# Designing a minibinder for CobE

The target is the cobalamin biosynthesis protein CobE from Pseudomonas.

Target sequence: MTPPPTPQTLVAGLGCRRGCSAEELLTLMNESLNHAGIALSAIRALASIDSKRDEPGLIQLAQQLKLPFEVFSAQQLAVFAPRLSHQSPVSYAHTGCFGVAESAALALCERVTGQRATLRVTRQTSDNATFALATGL

Starting binder sequence: SEKLKKRADELFEKYKNLLEEFKFEREDVDEVEKNPEKFIKLIKLKKYYKDKDKEKYEALEDFIEYILPPY

All structures and binding changes here are computed by a model, not measured.

## Mutant 1

Q: Does binding survive Glu33 to Lys, Tyr66 to Phe and Pro70 to Ala in the binder intact?

A: No, it is predicted to weaken, so the starting design stays. Ala70 keeps target Asn128 and Ala129 and picks up Cys16, but loses proline's packing against target Arg17 and Thr130 and its backbone hydrogen bond to Arg123. Phe66 gains a backbone hydrogen bond to target Arg17, while Lys33 makes no lasting contact.

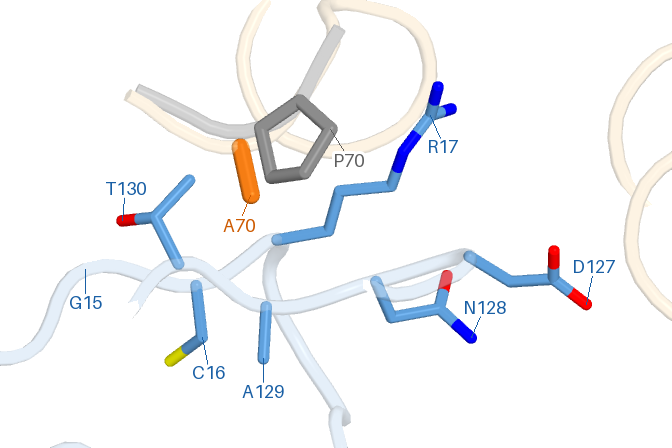
Pro70 to Ala, with the old side chain gray, the new one orange, and target residues including Cys16, Asn128 and Ala129 blue. Each close-up shows one of several predicted models, with close polar atoms joined by dashes; some don't hold up in repeat predictions, and the text doesn't count them.

## Mutant 2

Q: Is Ile40 to Ala with Pro70 to Ala an upgrade over the best design so far?

A: No, it is a large predicted downgrade, and the model cannot place the binder reliably. Ile40 had covered target Pro89, Val90 and Ala93, while Pro70 lay against a separate patch around target Ala129. Trimming both may remove too much nonpolar surface.

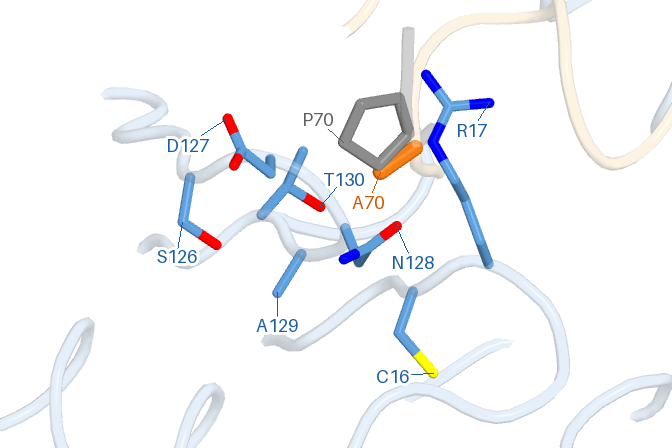
Pro70 to Ala near target Arg17, Asn128, Ala129 and Thr130.

## Mutant 3

Q: What do Pro69 to Val and Tyr71 to Leu do to binding?

A: They weaken predicted binding. Leu71 keeps target Ser91 and gains a backbone hydrogen bond with Val100, but loses tyrosine's contact with target Val90. Val69, like the proline, only grazes the target, yet neighboring Pro70 loses its hydrogen bond to target Arg123, suggesting that the binder's tail shifts.

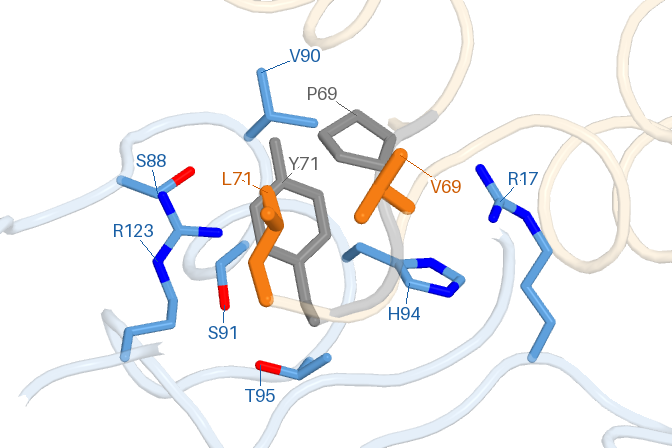
Tyr71 to Leu and Pro69 to Val near target Arg17, Val90, Ser91 and Arg123.

## Mutant 4

Q: Does binding survive Pro36 to Leu and Tyr71 to Val intact?

A: No, it weakens in the model. Leu36 adds target Val90 to the existing Pro89 contact, and Val71 trades target Val90 and Ser91 for Thr95 and Val100. Binder Phe39 and Ile40 both lose their hold on target Val90, so the new packing may come at the expense of a better arrangement.

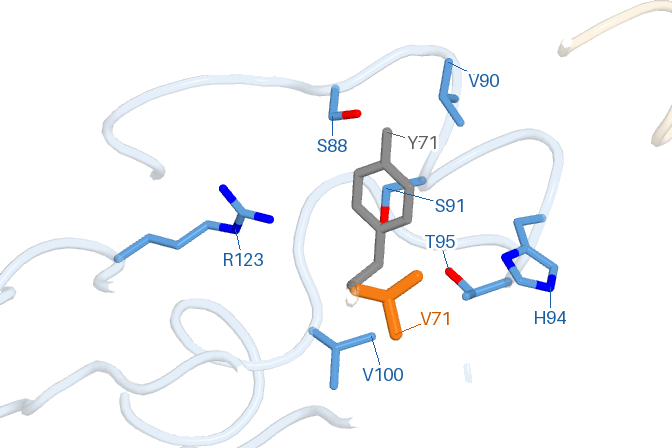
Tyr71 to Val near target Val90, Ser91, Thr95 and Val100.

## Mutant 5

Q: Is Ile40 to Val with Ala59 to Pro an upgrade for binding?

A: Yes, it is a predicted upgrade, and both swaps carry forward. Val40 is one carbon smaller but still covers target Pro89, Val90 and Ala93. Position 59 has no stable target contact before or after.

In the binder's tail, Pro70 gains target Cys16, while Tyr71 gains packing against target Val100 and a backbone hydrogen bond with Ala101. A better-seated tail may outweigh binder Glu65's lost backbone bond to target Arg17, though neither swap can be credited alone.

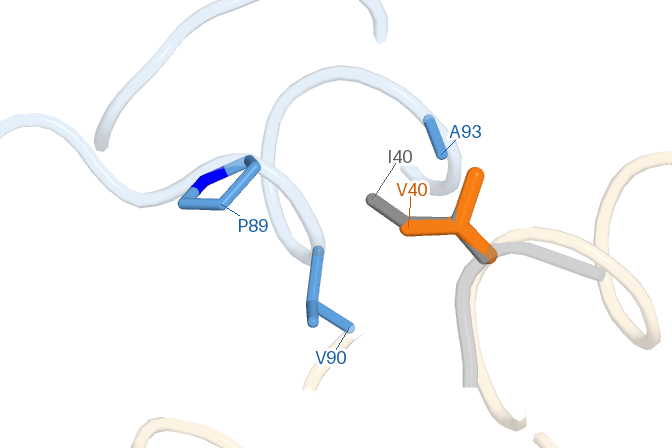
Ile40 to Val beside target Pro89, Val90 and Ala93.

## Mutant 6

Q: What do Ser1 to Tyr and Asp62 to Leu do to binding?

A: They are expected to weaken it. Ser1 had hydrogen-bonded to target Asp127, which the bulkier Tyr1 only brushes. Binder Leu4 also loses that aspartate, and Tyr71 loses its packing against target Val100. Position 62 makes no lasting contact either way, so its role is unclear.

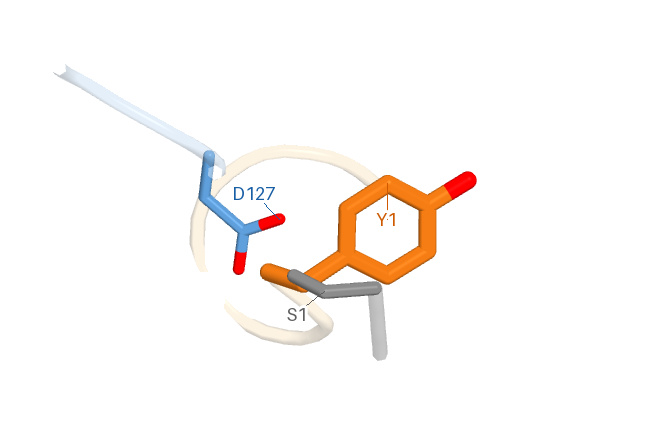
Ser1 to Tyr beside target Asp127.

## Mutant 7

Q: Does binding survive Leu4 to Arg, Phe39 to Arg and Pro70 to Ala intact?

A: No, predicted binding falls sharply. Where Leu4 rested against target Asp127, Arg4 sits near target Arg17 and may repel it. Arg39 still meets target Val90, but brings a charge to a nonpolar contact. Ala70 loses target Thr130 and the hydrogen bond to Arg123.

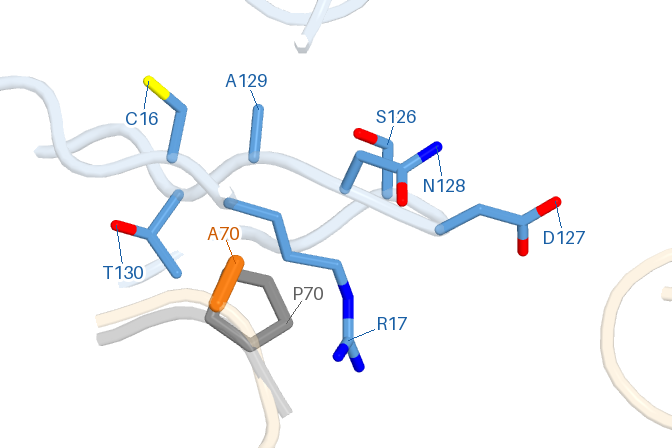
Pro70 to Ala near target Cys16, Asn128, Ala129 and Thr130.

## Mutant 8

Q: Is Ile64 to Gln with Leu68 to Asn an upgrade over the best design so far?

A: No, it is a steep computed downgrade, with no trustworthy bound structure. Leu68 had nestled against target Val90 and His94 while its backbone bonded to Arg17, and Ile64 had skimmed that same histidine. Polar amides probably suit this patch less well than hydrocarbon side chains.

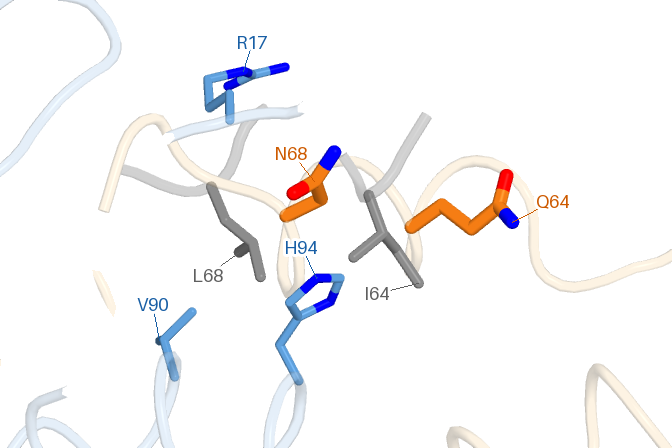
Leu68 to Asn and Ile64 to Gln near target Arg17, Val90 and His94.

## Mutant 9

Q: What do Glu33 to Asp, Phe39 to Leu and Pro70 to Ala do to binding?

A: They weaken modelled binding. In the best design so far, Glu33 hydrogen-bonds to target Ser88, which the shorter Asp33 apparently cannot reach. Leu39 keeps target Val90, but binder Val32 and Leu68 lose it. Ala70 gives up target Cys16, Thr130 and Arg123.

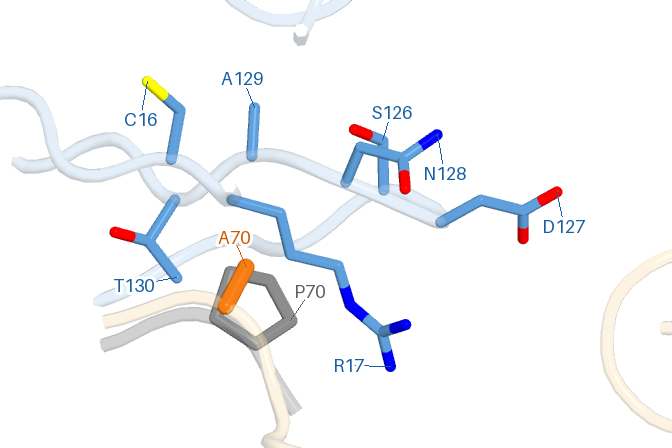
Pro70 to Ala beside target Cys16 and the stretch from Ser126 through Thr130.

## Mutant 10

Q: Does binding survive Ile43 to Tyr, Glu61 to Gln and Leu68 to Tyr intact?

A: No, it is predicted to weaken greatly, and the binder's placement becomes uncertain. Ile43 and Leu68 had both leaned on target His94, where two aromatic rings may be too bulky. Neutral glutamine also cannot reproduce Glu61's salt bridge with target Arg18.

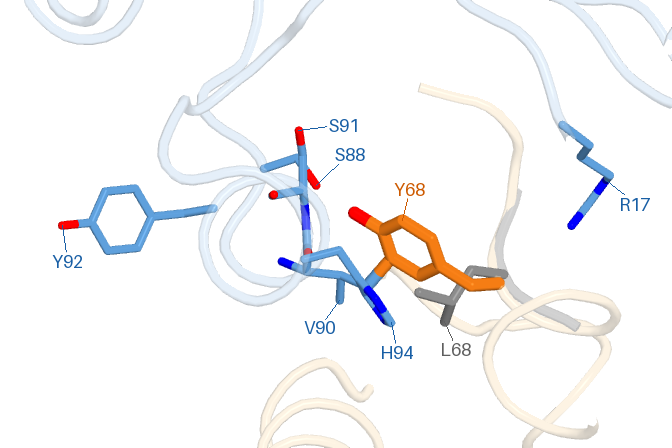
Leu68 to Tyr near target Arg17, Val90 and His94.

## Mutant 11

Q: Are Glu33 to Ser, Lys46 to His and Pro70 to Gln an upgrade for binding?

A: No, they are a large downgrade in the model. Flexible, polar Gln70 keeps only glancing contact with target Arg123 and Thr130, and binder Tyr71 comes away from target Val90 and Ser91. Proline's rigid ring may have helped position its neighbor. Ser33 loses the bond to target Ser88, and His46 loses lysine's faint contact with target His94.

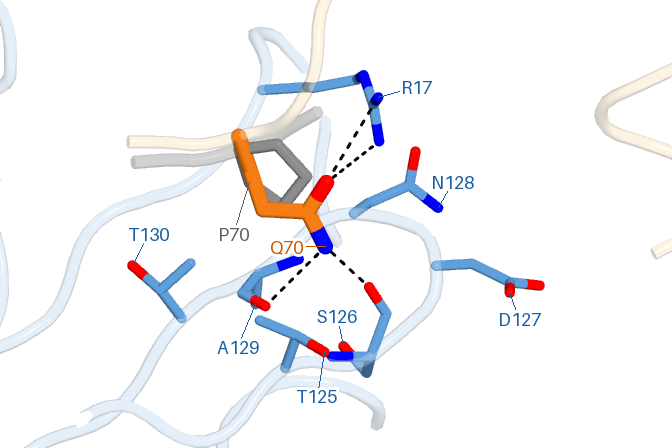
Pro70 to Gln near target Asn128, Ala129 and Thr130.

## Mutant 12

Q: What do Leu68 to Asn and Tyr71 to Leu do to binding?

A: They greatly weaken predicted binding. Asn68 keeps the backbone bond to target Arg17 and adds a hydrogen bond to His94, but loses Val90. Leu71 touches target Ser91 and His94, giving up Val90 and the backbone bonds to Val100, Ala101 and Thr130. The new polar contact seems a poor trade for these losses.

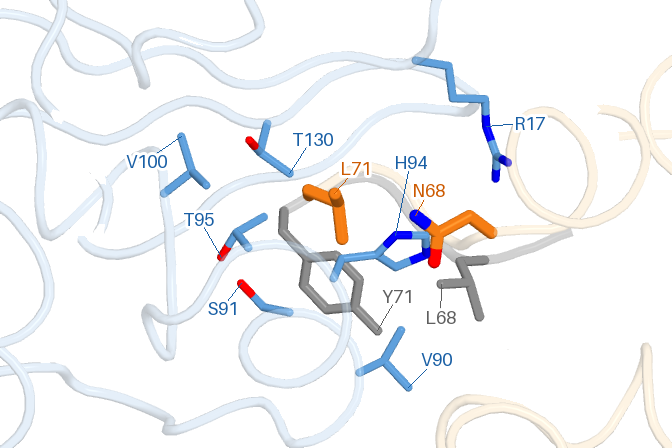
Tyr71 to Leu and Leu68 to Asn near target Val90, Ser91, His94 and Val100.

## Mutant 13

Q: Does binding survive Leu4 to Tyr, Glu25 to Tyr and Pro36 to Ser intact?

A: Yes, and it is predicted to improve, so all three swaps join the best design so far. Binder positions 1 and 4 both let go of target Asp127, and position 25 still has no stable contact. Ser36 only brushes target Pro89 and Val90, whereas proline had rested against the former. These contacts do not explain the gain.

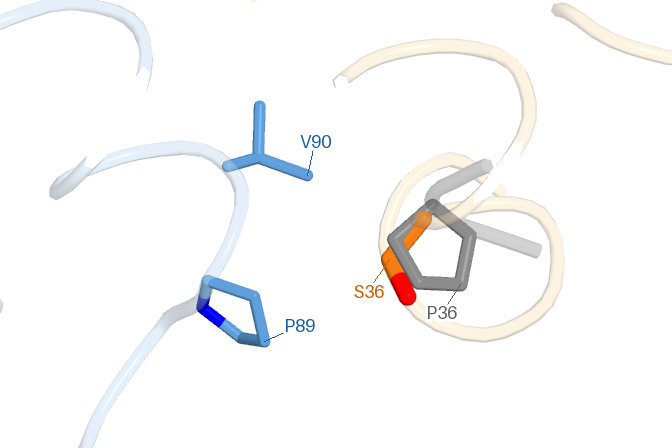
Pro36 to Ser beside target Pro89 and Val90.

## Mutant 14

Q: Is Glu33 to Asp with Ile43 to Thr an upgrade over the best design so far?

A: No, it is a large predicted downgrade. Thr43 still meets target Ala93 and His94, but its smaller, more polar side chain may cover them less well. As in mutant 9, Asp33 loses the hydrogen bond to target Ser88, and binder Val32 loses target Val90.

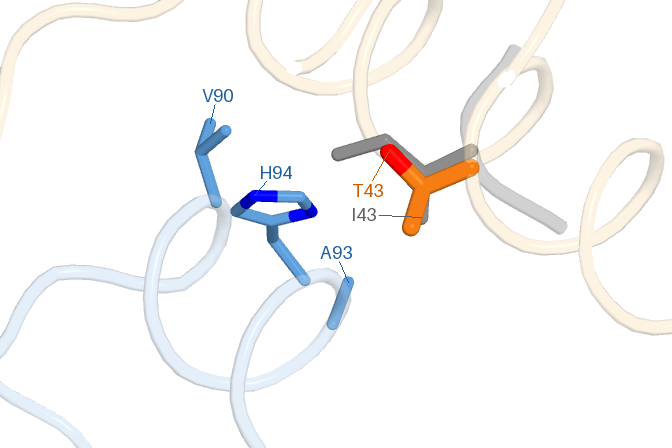
Ile43 to Thr beside target Val90, Ala93 and His94.

## Mutant 15

Q: What do Glu65 to Asp, Pro70 to Ala and Tyr71 to Phe do to binding?

A: They weaken computed binding. The shorter Asp65 keeps a salt bridge with target Arg18, but no longer lies against it or bonds to its backbone, and binder Glu61 loses its own bridge there. Ala70 loses target Thr130 and Arg123. Phe71 preserves much of tyrosine's arrangement and adds target His94, but loses the Val100 packing and the Thr130 hydrogen bond.

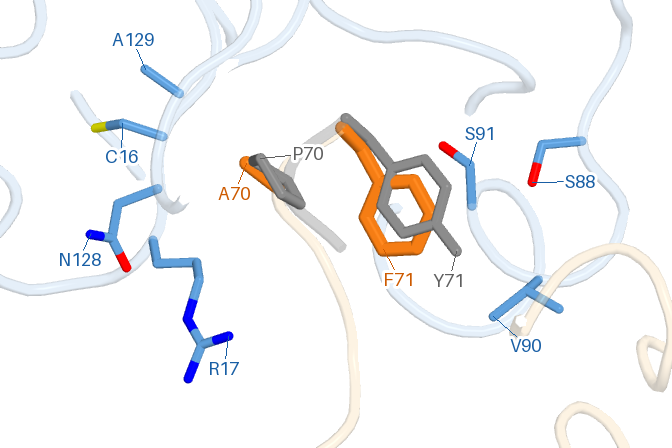
Tyr71 to Phe and Pro70 to Ala near target Val90, Ser91, Asn128 and Ala129.

## Mutant 16

Q: Does binding survive Val32 to Ala, Ile43 to Arg and Lys46 to Asn intact?

A: No, it is expected to be far weaker, and no dependable bound arrangement emerges. Alanine offers less surface to target Val90 than Val32 did, and a long, charged arginine may fit poorly where Ile43 met target Ala93 and His94. Lys46 had only grazed that histidine.

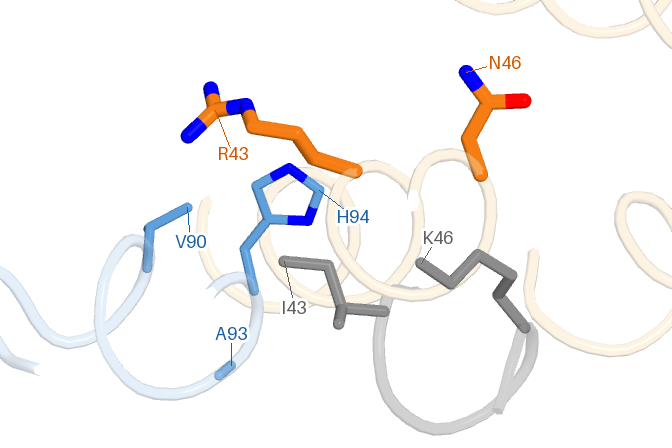
Ile43 to Arg and Lys46 to Asn, overlaid on the earlier design's pose, near target Val90, Ala93 and His94.

## Mutant 17

Q: Is Ile67 to Val with Leu68 to Tyr an upgrade for binding?

A: No, it is a large modelled downgrade. Position 67 only skims target Arg17 either way. Tyr68 keeps target Val90 and the backbone bond to Arg17 but loses His94, and binder Tyr71 loses its packing against target Val100. A flat ring may fit here less well than branched leucine, though that swap is not tested alone.

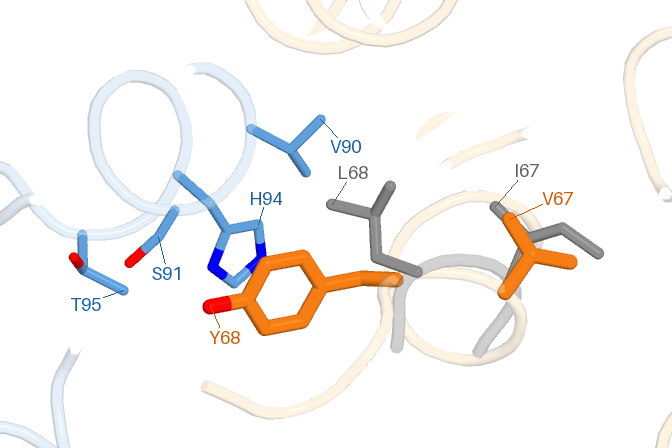
Leu68 to Tyr and Ile67 to Val near target Val90, Ser91 and His94.

## What CobE wants from a binder

The best design overall is mutant 13, predicted to bind far better than the start. It carries Leu4 to Tyr, Glu25 to Tyr, Pro36 to Ser, Ile40 to Val and Ala59 to Pro.

Final binder sequence: SEKYKKRADELFEKYKNLLEEFKFYREDVDEVEKNSEKFVKLIKLKKYYKDKDKEKYEPLEDFIEYILPPY

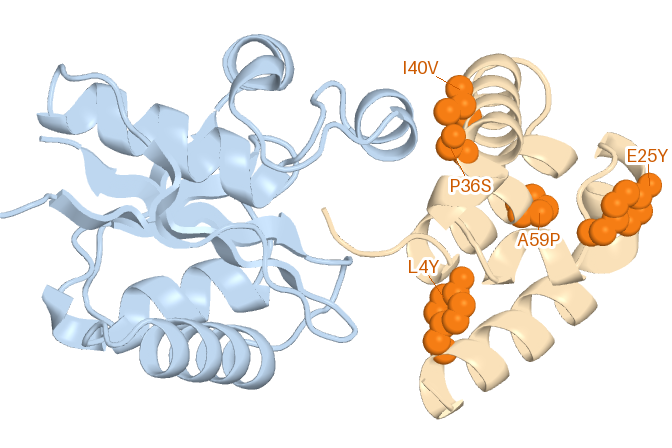
The final complex, with the target pale blue, the binder pale orange and side chains that differ from the start as orange spheres.

Every mutant combines swaps, so preferences at single positions are inferences. In the binder's tail, the predictions favor branched Leu68 against target Val90 and His94, rigid Pro70 against target Cys16 and Asn128 through Thr130, and aromatic Tyr71 against target Val90, Ser91 and Val100. All three also hydrogen-bond to the target through their backbones.

On the binder's third helix, they favor nonpolar Val32, Phe39, Val40 and Ile43 over the target helix running from Pro89 through His94. Around this patch, they favor long charged side chains: Glu33 for target Ser88, Glu61 and Glu65 for target Arg18, and perhaps the untested Lys47 for the backbone of target Ala93. Contact with target Asp127 appears dispensable.

The predictions argue against replacing binder Pro70 or Tyr71, putting polar or aromatic residues at 43 or 68, trimming 32 or 40 to alanine, shortening Glu33 or Glu65, and adding positive charge near target Arg17 or Val90.